Editing a minibinder against putative UspA6

The target was putative UspA6 from Desulfatiglans, with this sequence: MKQIKRILVAVDLSSYAAPTLDYAALIAAGMKAGLTVVHVINQRDIEAVEKVSKLTETFRVETYLEQEKAERRTAIERMLAGTGHGGVETKILLKTGVPFLEILEAVEAEKADLVVMNTKGRSNLSSVIFGSTAEKMFRKCPVPLLSIRGFETI

The starting design was a minibinder of 91 residues: GRVTFILQPKKDDPDWASDVLQILRAILKAAGYRFTKRSVAKLKALIAILQAAHDNGDDNVDGINIDGDLYVEADEDFYTFYLHFDLDEDN

Folding the sequences together gives this model.
Amino acid sequence: MKQIKRILVAVDLSSYAAPTLDYAALIAAGMKAGLTVVHVINQRDIEAVEKVSKLTETFRVETYLEQEKAERRTAIERMLAGTGHGGVETKILLKTGVPFLEILEAVEAEKADLVVMNTKGRSNLSSVIFGSTAEKMFRKCPVPLLSIRGFETI
Amino acid sequence: GRVTFILQPKKDDPDWASDVLQILRAILKAAGYRFTKRSVAKLKALIAILQAAHDNGDDNVDGINIDGDLYVEADEDFYTFYLHFDLDEDN
Repeated sequence: MKQIKRILVAVDLSSYAAPTLDYAALIAAGMKAGLTVVHVINQRDIEAVEKVSKLTETFRVETYLEQEKAERRTAIERMLAGTGHGGVETKILLKTGVPFLEILEAVEAEKADLVVMNTKGRSNLSSVIFGSTAEKMFRKCPVPLLSIRGFETI
Repeated sequence: GRVTFILQPKKDDPDWASDVLQILRAILKAAGYRFTKRSVAKLKALIAILQAAHDNGDDNVDGINIDGDLYVEADEDFYTFYLHFDLDEDN
């Protein structure tokens, strides 16, 4: 029987990121699986920053990206610490690009057995209003996909 | 409150049923304490139904529905498990 050993959780650092990481860490602990957290800095945001950098010689895109990666890594680390599952082997990947493409590449590279992500879509409109990343993941993910959505927030 | 899980395996993956059962059992064991007793009972029932189907070599799980809260739909390529859990607020 095949055993799930690597869970990849994709987070967008929205208000849904913390509960998604919490459930992913809980499930990983219960399965004795490793956890890879993937976050993608959207290429659109990088392109917007590049336009600003051309207006001034004192602004460097590379420095901006390094600072953004450091801040987002820290935010993810803080959320993971809040789950209370520090015993789970955890890896954090900060990527840049088109989110669904980078997530799918990470699934292959990390040999993930399960992908966990949140959705922001309106569930009562069937699947018409998924974010574009979620829609593409539902159609293209090569391993089981578990999406998580809360109906109430604190 | 509620949490919704949507689990989507590919129908042509020979491991899809084993994977689903592993994931559902992990949700039950690791996160079940957060759910109402009624939601836990429904999840246990779904696992039992899927385990029995798997043991009998019955690959068609389309249409399983437990009170509109845990249900399965199918298309050409996927089974989609909709899993709505009521949260035990511990008030």

All structures and binding outcomes described here were computed rather than measured.

The first trial made the edit L7E in the binder's first strand, where the leucine rested against target L146. It was predicted to be very harmful. No reliable bound arrangement emerged, probably because a charged carboxylate is costly to strip of water and place against a hydrophobic side chain.

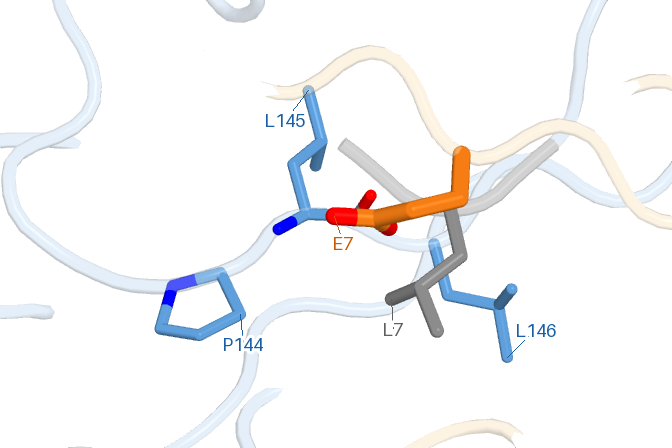
L7E near target P144, L145 and L146, with the old side chain in gray, the new one in orange and target residues in blue. These views use one predicted model apiece and draw its polar contacts as dashes; the text counts only contacts that most of the models share.

Trial 2 returned to the starting design and combined R2N, L7K and A30S. Binder R2 had touched target F151 and shared a backbone hydrogen bond with it, L7 had met target L146, and A30, in the first helix, had met target L26. The combination was predicted to be very harmful. N2 and S30 still touched the same partners, but the binder shifted, and its V3, F5 and K7 now made backbone hydrogen bonds with target R149, S147 and L145, the original partners of T4, I6 and Q8. The strand had apparently slipped by one residue, taking V3 and F5 off target Y23. A charge at position 7 was a plausible cause, although the lysine was not tested alone.

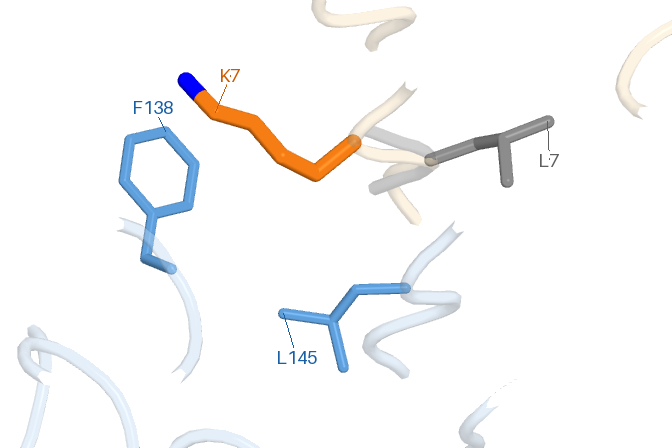
L7K near target F138 and L145, with the old binder laid onto the new pose.

Trial 3 made T4K, D19E and R34I. Binder T4 had bonded to the backbone of target R149 and touched F151. In the binder's first helix, D19 had formed a salt bridge with target K2 and touched P144, while R34 had formed one with target D22 and touched Y23. Together the edits were predicted to be severely harmful. The binder could not be placed with confidence, so there were no new contacts to show which edit was responsible.

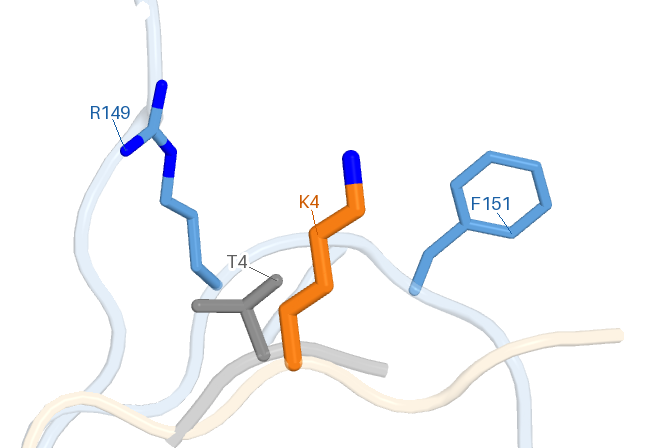
T4K beside target R149 and F151.

In trial 4, D12A replaced a binder loop residue that had no consistent contact with the target. The edit was predicted to be helpful, and the variant became the best design so far. The alanine made no consistent contact either, so the interface did not explain the gain. Removing a negative charge from an aspartate-rich loop may have suited the binder itself.

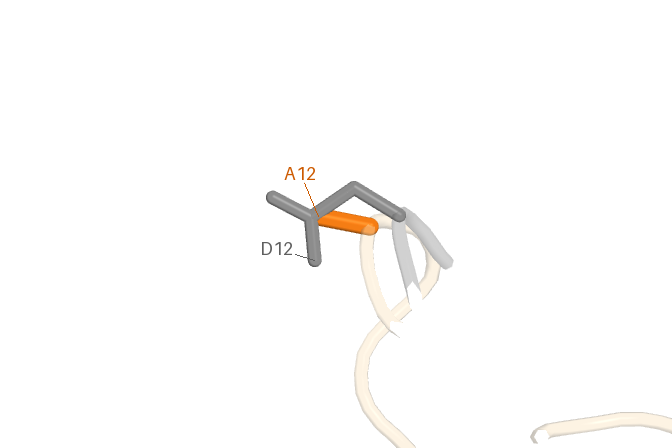
D12A, with no target residue close enough to be drawn.

Trial 5 added I23F to that design, at a position in the first helix where isoleucine nestled against target I4 and L114. This was predicted to be very harmful, and no dependable complex was found. Both side chains are hydrophobic, so the likely problem was shape: a large, rigid ring may not have fitted the space that held the isoleucine.

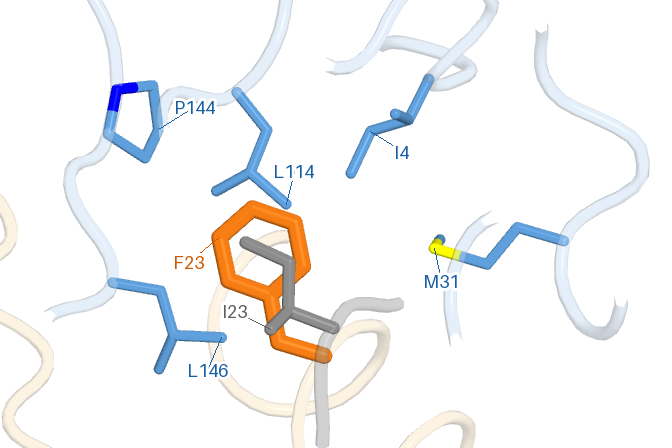
I23F among target I4, M31, L114, P144 and L146.

Trial 6 made L83M in the binder's fourth strand, where the leucine had no lasting contact with the target. Predicted to be helpful, the edit joined D12A in the best design so far. Methionine likewise stayed out of the interface. Its more flexible side chain may have adjusted the binder's own packing, but the contacts offered no explanation.

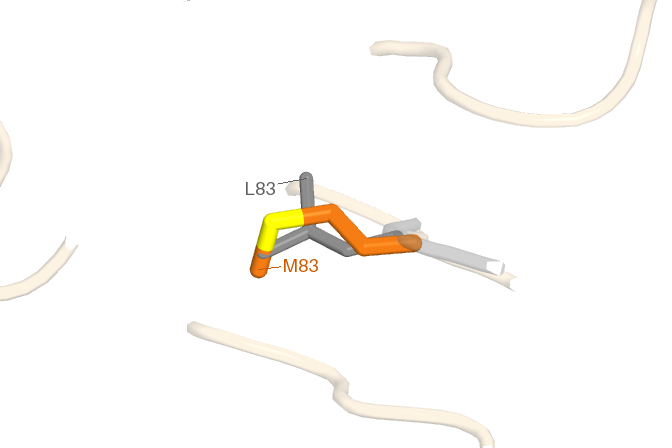
L83M, with no target residue near enough to appear.

Trial 7 brought together Q8F, D13Q and G63F. Binder Q8 had lain against target F138, hydrogen bonded to that residue's backbone and paired its own backbone with target L145. Binder D13, in a loop, and G63, in the second strand, had no regular target partners. The set was predicted to be highly harmful, leaving no trustworthy bound structure. Phenylalanine cannot replace glutamine's side-chain hydrogen bond, and a ring in place of glycine can strain a fold, so either change could have contributed.

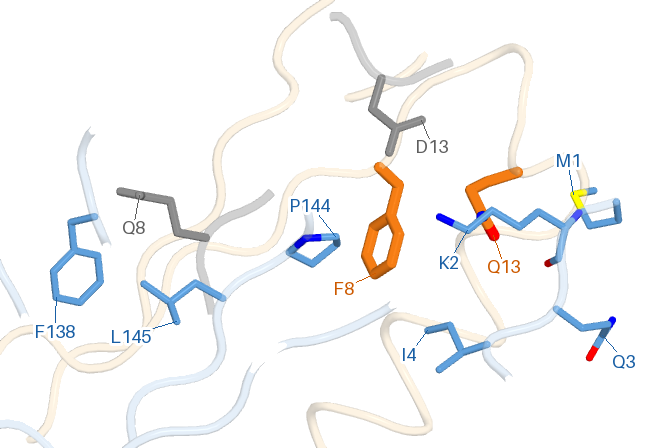
Q8F and D13Q laid onto the earlier design's pose, near target M1, K2, Q3, I4, F138, P144 and L145.

Trial 8 combined P9I, D19L and A30G. Binder P9 had only grazed target P144, D19 had held its salt bridge with target K2 and touched P144, and A30 had rested on target L26. These edits were predicted to be helpful, and all three were carried forward. I9 now packed against target P144, and L19 against target K2 and I4. Binder G30 only brushed target L26 and G30, but nearby binder K29 reached target G30 and Y33 reached target L26, while binder I6 lost contact with target F138. The added hydrophobic packing probably outweighed the lost salt bridge, which is often worth little when exposed to water. No single edit could be given the credit.

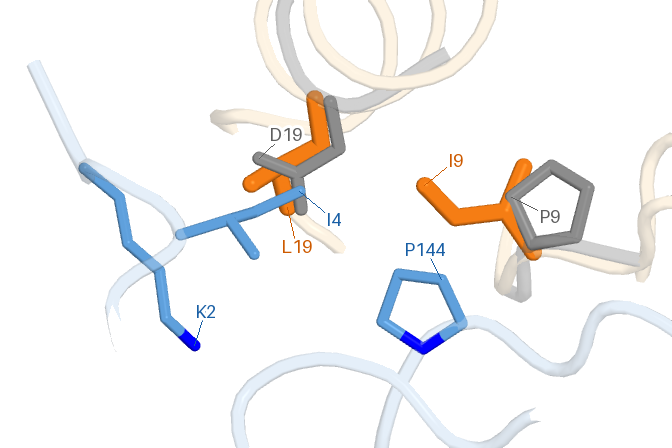
D19L and P9I with target K2, I4 and P144.

Trial 9 revisited the binder's new glycine, with its faint contacts to target L26 and G30, through G30R. The edit was predicted to be harmless, but without a gain it was not kept. Arginine packed against both target residues, and binder I23 and A26 picked up target M31 and I27, respectively. However, binder K29 lost target G30, and Y33 and R34 lost target L26. The helix seemed to have traded one set of contacts for an equivalent one.

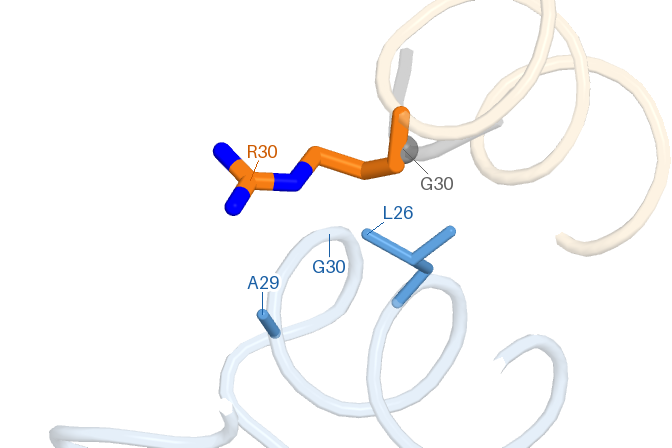
Binder edit G30R facing target L26, A29 and G30.

In trial 10, D15L changed a binder loop residue that lay against target K2. The prediction was neutral, leaving the best design so far unchanged. Leucine also touched target K2, while binder L19 ceased to, and binder Q22 and I27 gained contacts with target I4 and L146, respectively. A negative charge at position 15 appeared unnecessary despite the neighboring lysine.

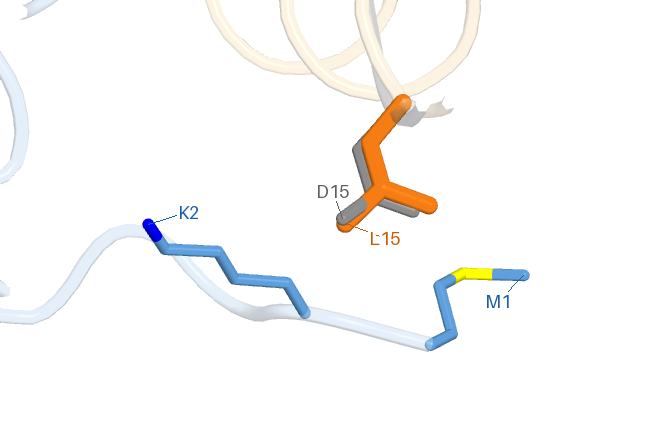
D15L beside target M1 and K2.

Trial 11 tested R2L near the start of the binder's first strand, where arginine by then only skimmed target G150. It was predicted to be harmless and was not adopted. Leucine made the same marginal contact, suggesting that this side chain lay too far toward the edge of the interface to matter much.

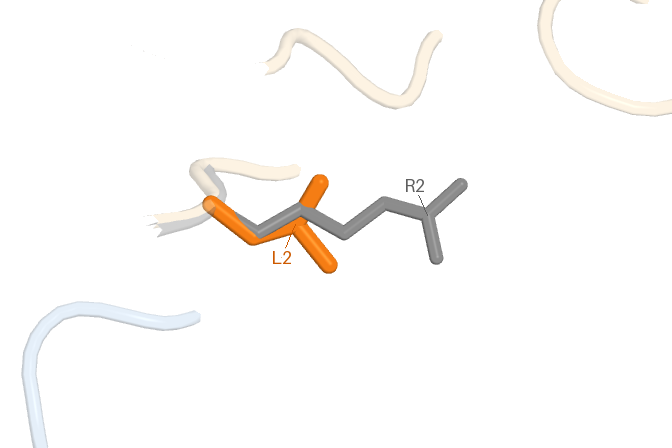
R2L, with no target residue within drawing distance.

Trial 12 made R34M, replacing the binder arginine that formed a salt bridge with target D22 and leaned on Y23 and L26. This too was predicted to be harmless, and the arginine stayed. Methionine retained only the contact with target Y23. The salt bridge therefore seemed dispensable, making its loss alone an unlikely explanation for trial 3.

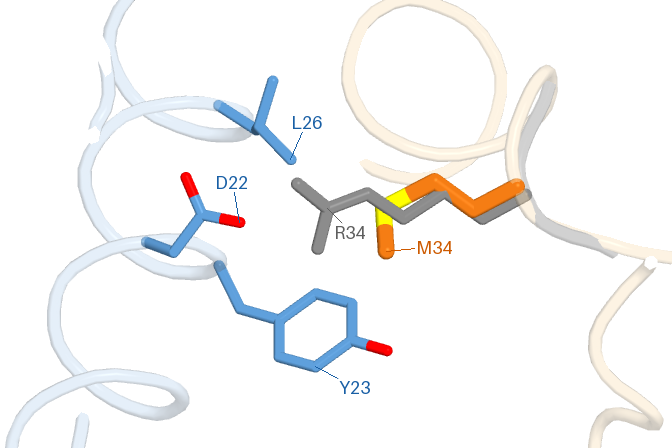
R34M with target D22, Y23 and L26.

Trial 13 combined F5Y, L7A and Y71L. Binder F5 had sat among target Y23, L146 and I148, L7 had met target L146, and Y71, in the third strand, had no stable target contact. The variant was predicted to be harmful and was set aside. Y5 kept the phenylalanine's partners and L71 stayed out of the interface, but A7 scarcely reached target L145 and L146. Elsewhere, binder I6 gained target F138 and Q22 gained packing against target I4, while Y33 lost target L26. Reduced hydrophobic coverage at position 7 would fit the earlier glutamate and lysine results, although the other two edits could have contributed.

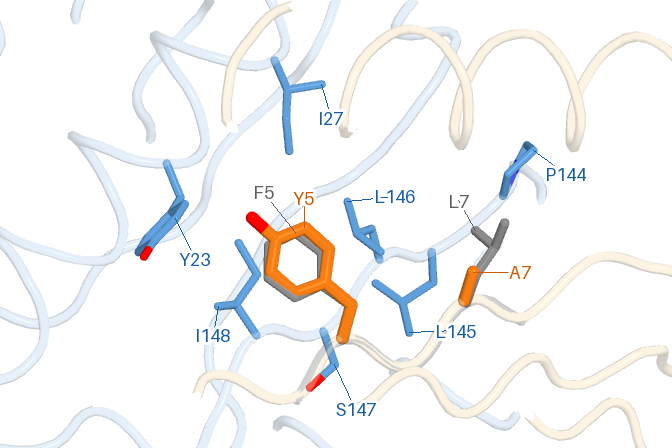
F5Y and L7A among target Y23, I27, P144, L145, L146, S147 and I148.

In trial 14, S18G removed a small side chain in the binder's first helix that touched target M1. The edit was predicted to make no real difference and was not retained. Glycine had only a glancing contact with that methionine, so packing against the very end of the target chain probably contributed little.

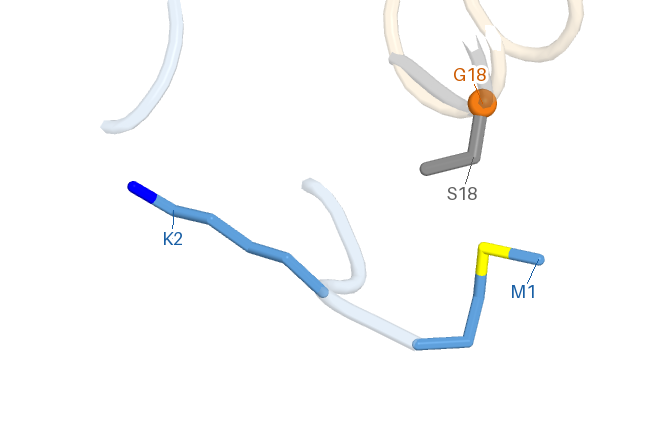
S18G near target M1 and K2.

Trial 15 made F78I in the binder's fourth strand, where the ring lightly brushed target F138 and R139. The change was predicted to be harmless, and the best design so far stood. Isoleucine settled against target F138, and binder L19 gained contact with target P144. The added contacts brought no clear benefit, perhaps because they buried little extra surface.

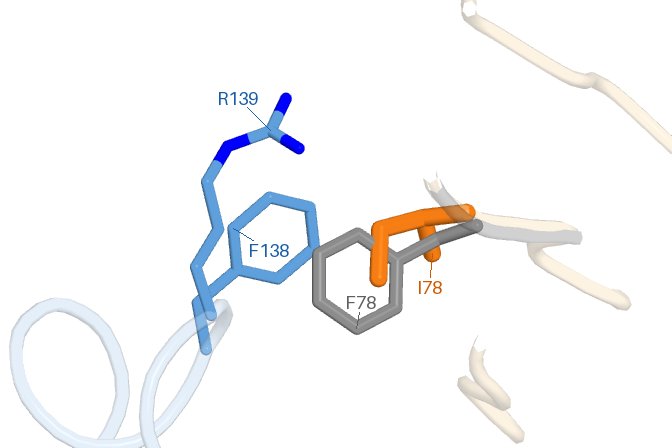
F78I beside target F138 and R139.

Trial 16 combined R2K, K29G and G30N. Binder R2 had grazed target G150, K29 had rested on target G30, and the binder's own G30 had brushed target L26 and G30. The set was predicted to be neutral and was not carried forward. Binder K2 only skimmed target G150 and F151, N30 kept the glycine's faint contacts, and G29 had no consistent partner. Binder Y33 and R34 also lost target L26. Tolerance of these losses suggested that this end of the helix played a supporting role.

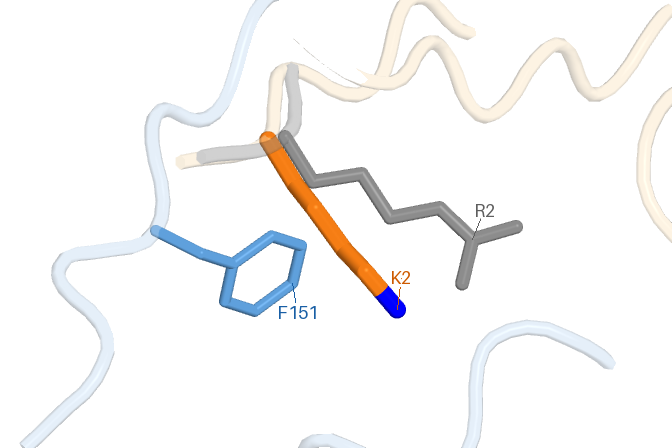
R2K near target F151.

Trial 17 made V3I in the binder's first strand, where valine lay against target Y23 and F151. Predicted to be harmless, the edit offered no grounds for replacing the valine. Isoleucine kept both partners and also reached target I148, so the site apparently had room for another carbon without needing it.

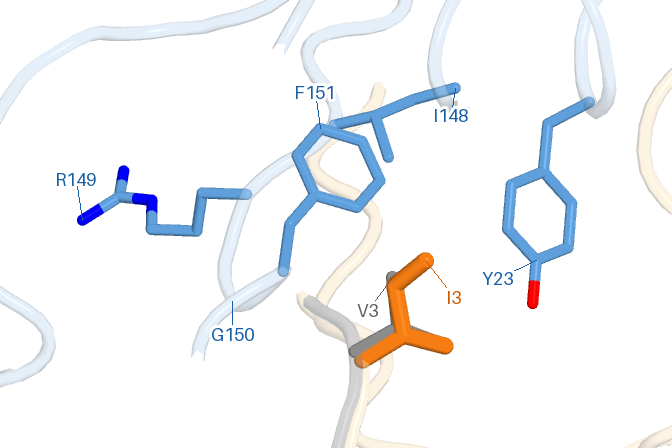
V3I with target Y23, I148, R149, G150 and F151.

Trial 18 combined I9L, K29V and Y71R. Binder I9 had touched target P144, K29 had touched target G30, and Y71 had no regular target partner. Together they were predicted to be harmless, and the best design so far was unchanged. L9 and V29 kept the same partners, R71 remained outside the interface, and binder L19 and Q22 added packing against target P144 and I4, respectively. The replacements probably covered much the same surface as before.

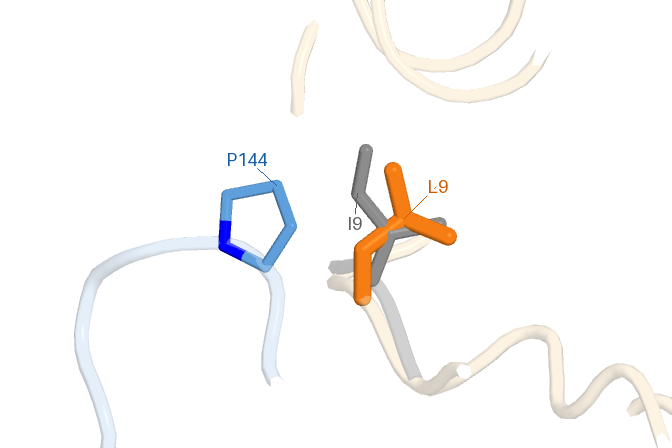
I9L beside target P144.

The best design overall came from trial 8 and carried P9I, D12A, D19L, A30G and L83M. It was predicted to be far better than the starting design, with a confidently modelled interface.

Its sequence was: GRVTFILQIKKADPDWASLVLQILRAILKGAGYRFTKRSVAKLKALIAILQAAHDNGDDNVDGINIDGDLYVEADEDFYTFYMHFDLDEDN

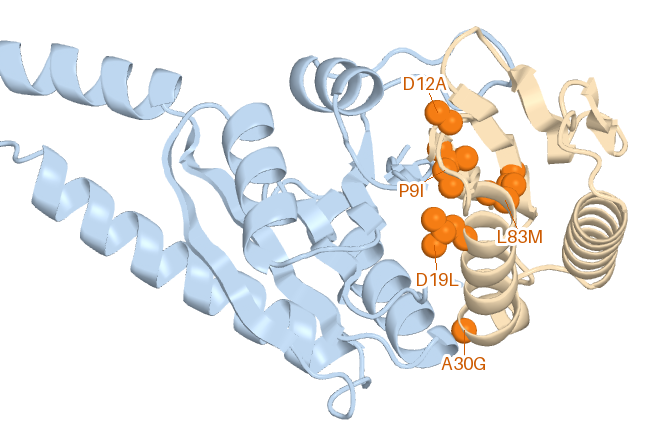
The whole final complex, with the target in pale blue, the binder in pale orange and side chains that differ from the start as orange spheres.

The predictions favored a binder that paired one strand with the target's strand and laid a helix over the neighboring hydrophobic surface. Binder T4, I6 and Q8 set the strand's alignment through backbone hydrogen bonds with target R149, S147 and L145. Between and beside them, the favored side chains were hydrophobic: valine or isoleucine at position 3, phenylalanine at 5 against target Y23, L146 and I148, leucine at 7 against target L146, and isoleucine or leucine at 9 against target P144. Glutamine at 8 added a hydrogen bond to the backbone of target F138.

On the helix, the favored design had leucine at position 19 against target K2 and I4, glutamine at 22 bonding to their backbone, and isoleucine at 23 against target I4, L114 and P144. Binder A26, I27 and A31 continued the hydrophobic face, although they, like Q22, were never varied. Binder positions 2, 15, 18, 29, 30, 34 and 78 tolerated changes, and neither original salt bridge appeared essential. Away from the interface, the predictions preferred alanine at 12 and methionine at 83.

The clearest things to avoid were glutamate at binder position 7 and phenylalanine at 23, each predicted to be very harmful on its own. With less certainty, because they came alongside other edits, the predictions also argued against lysine or alanine at 7, and against the combinations containing T4K or Q8F.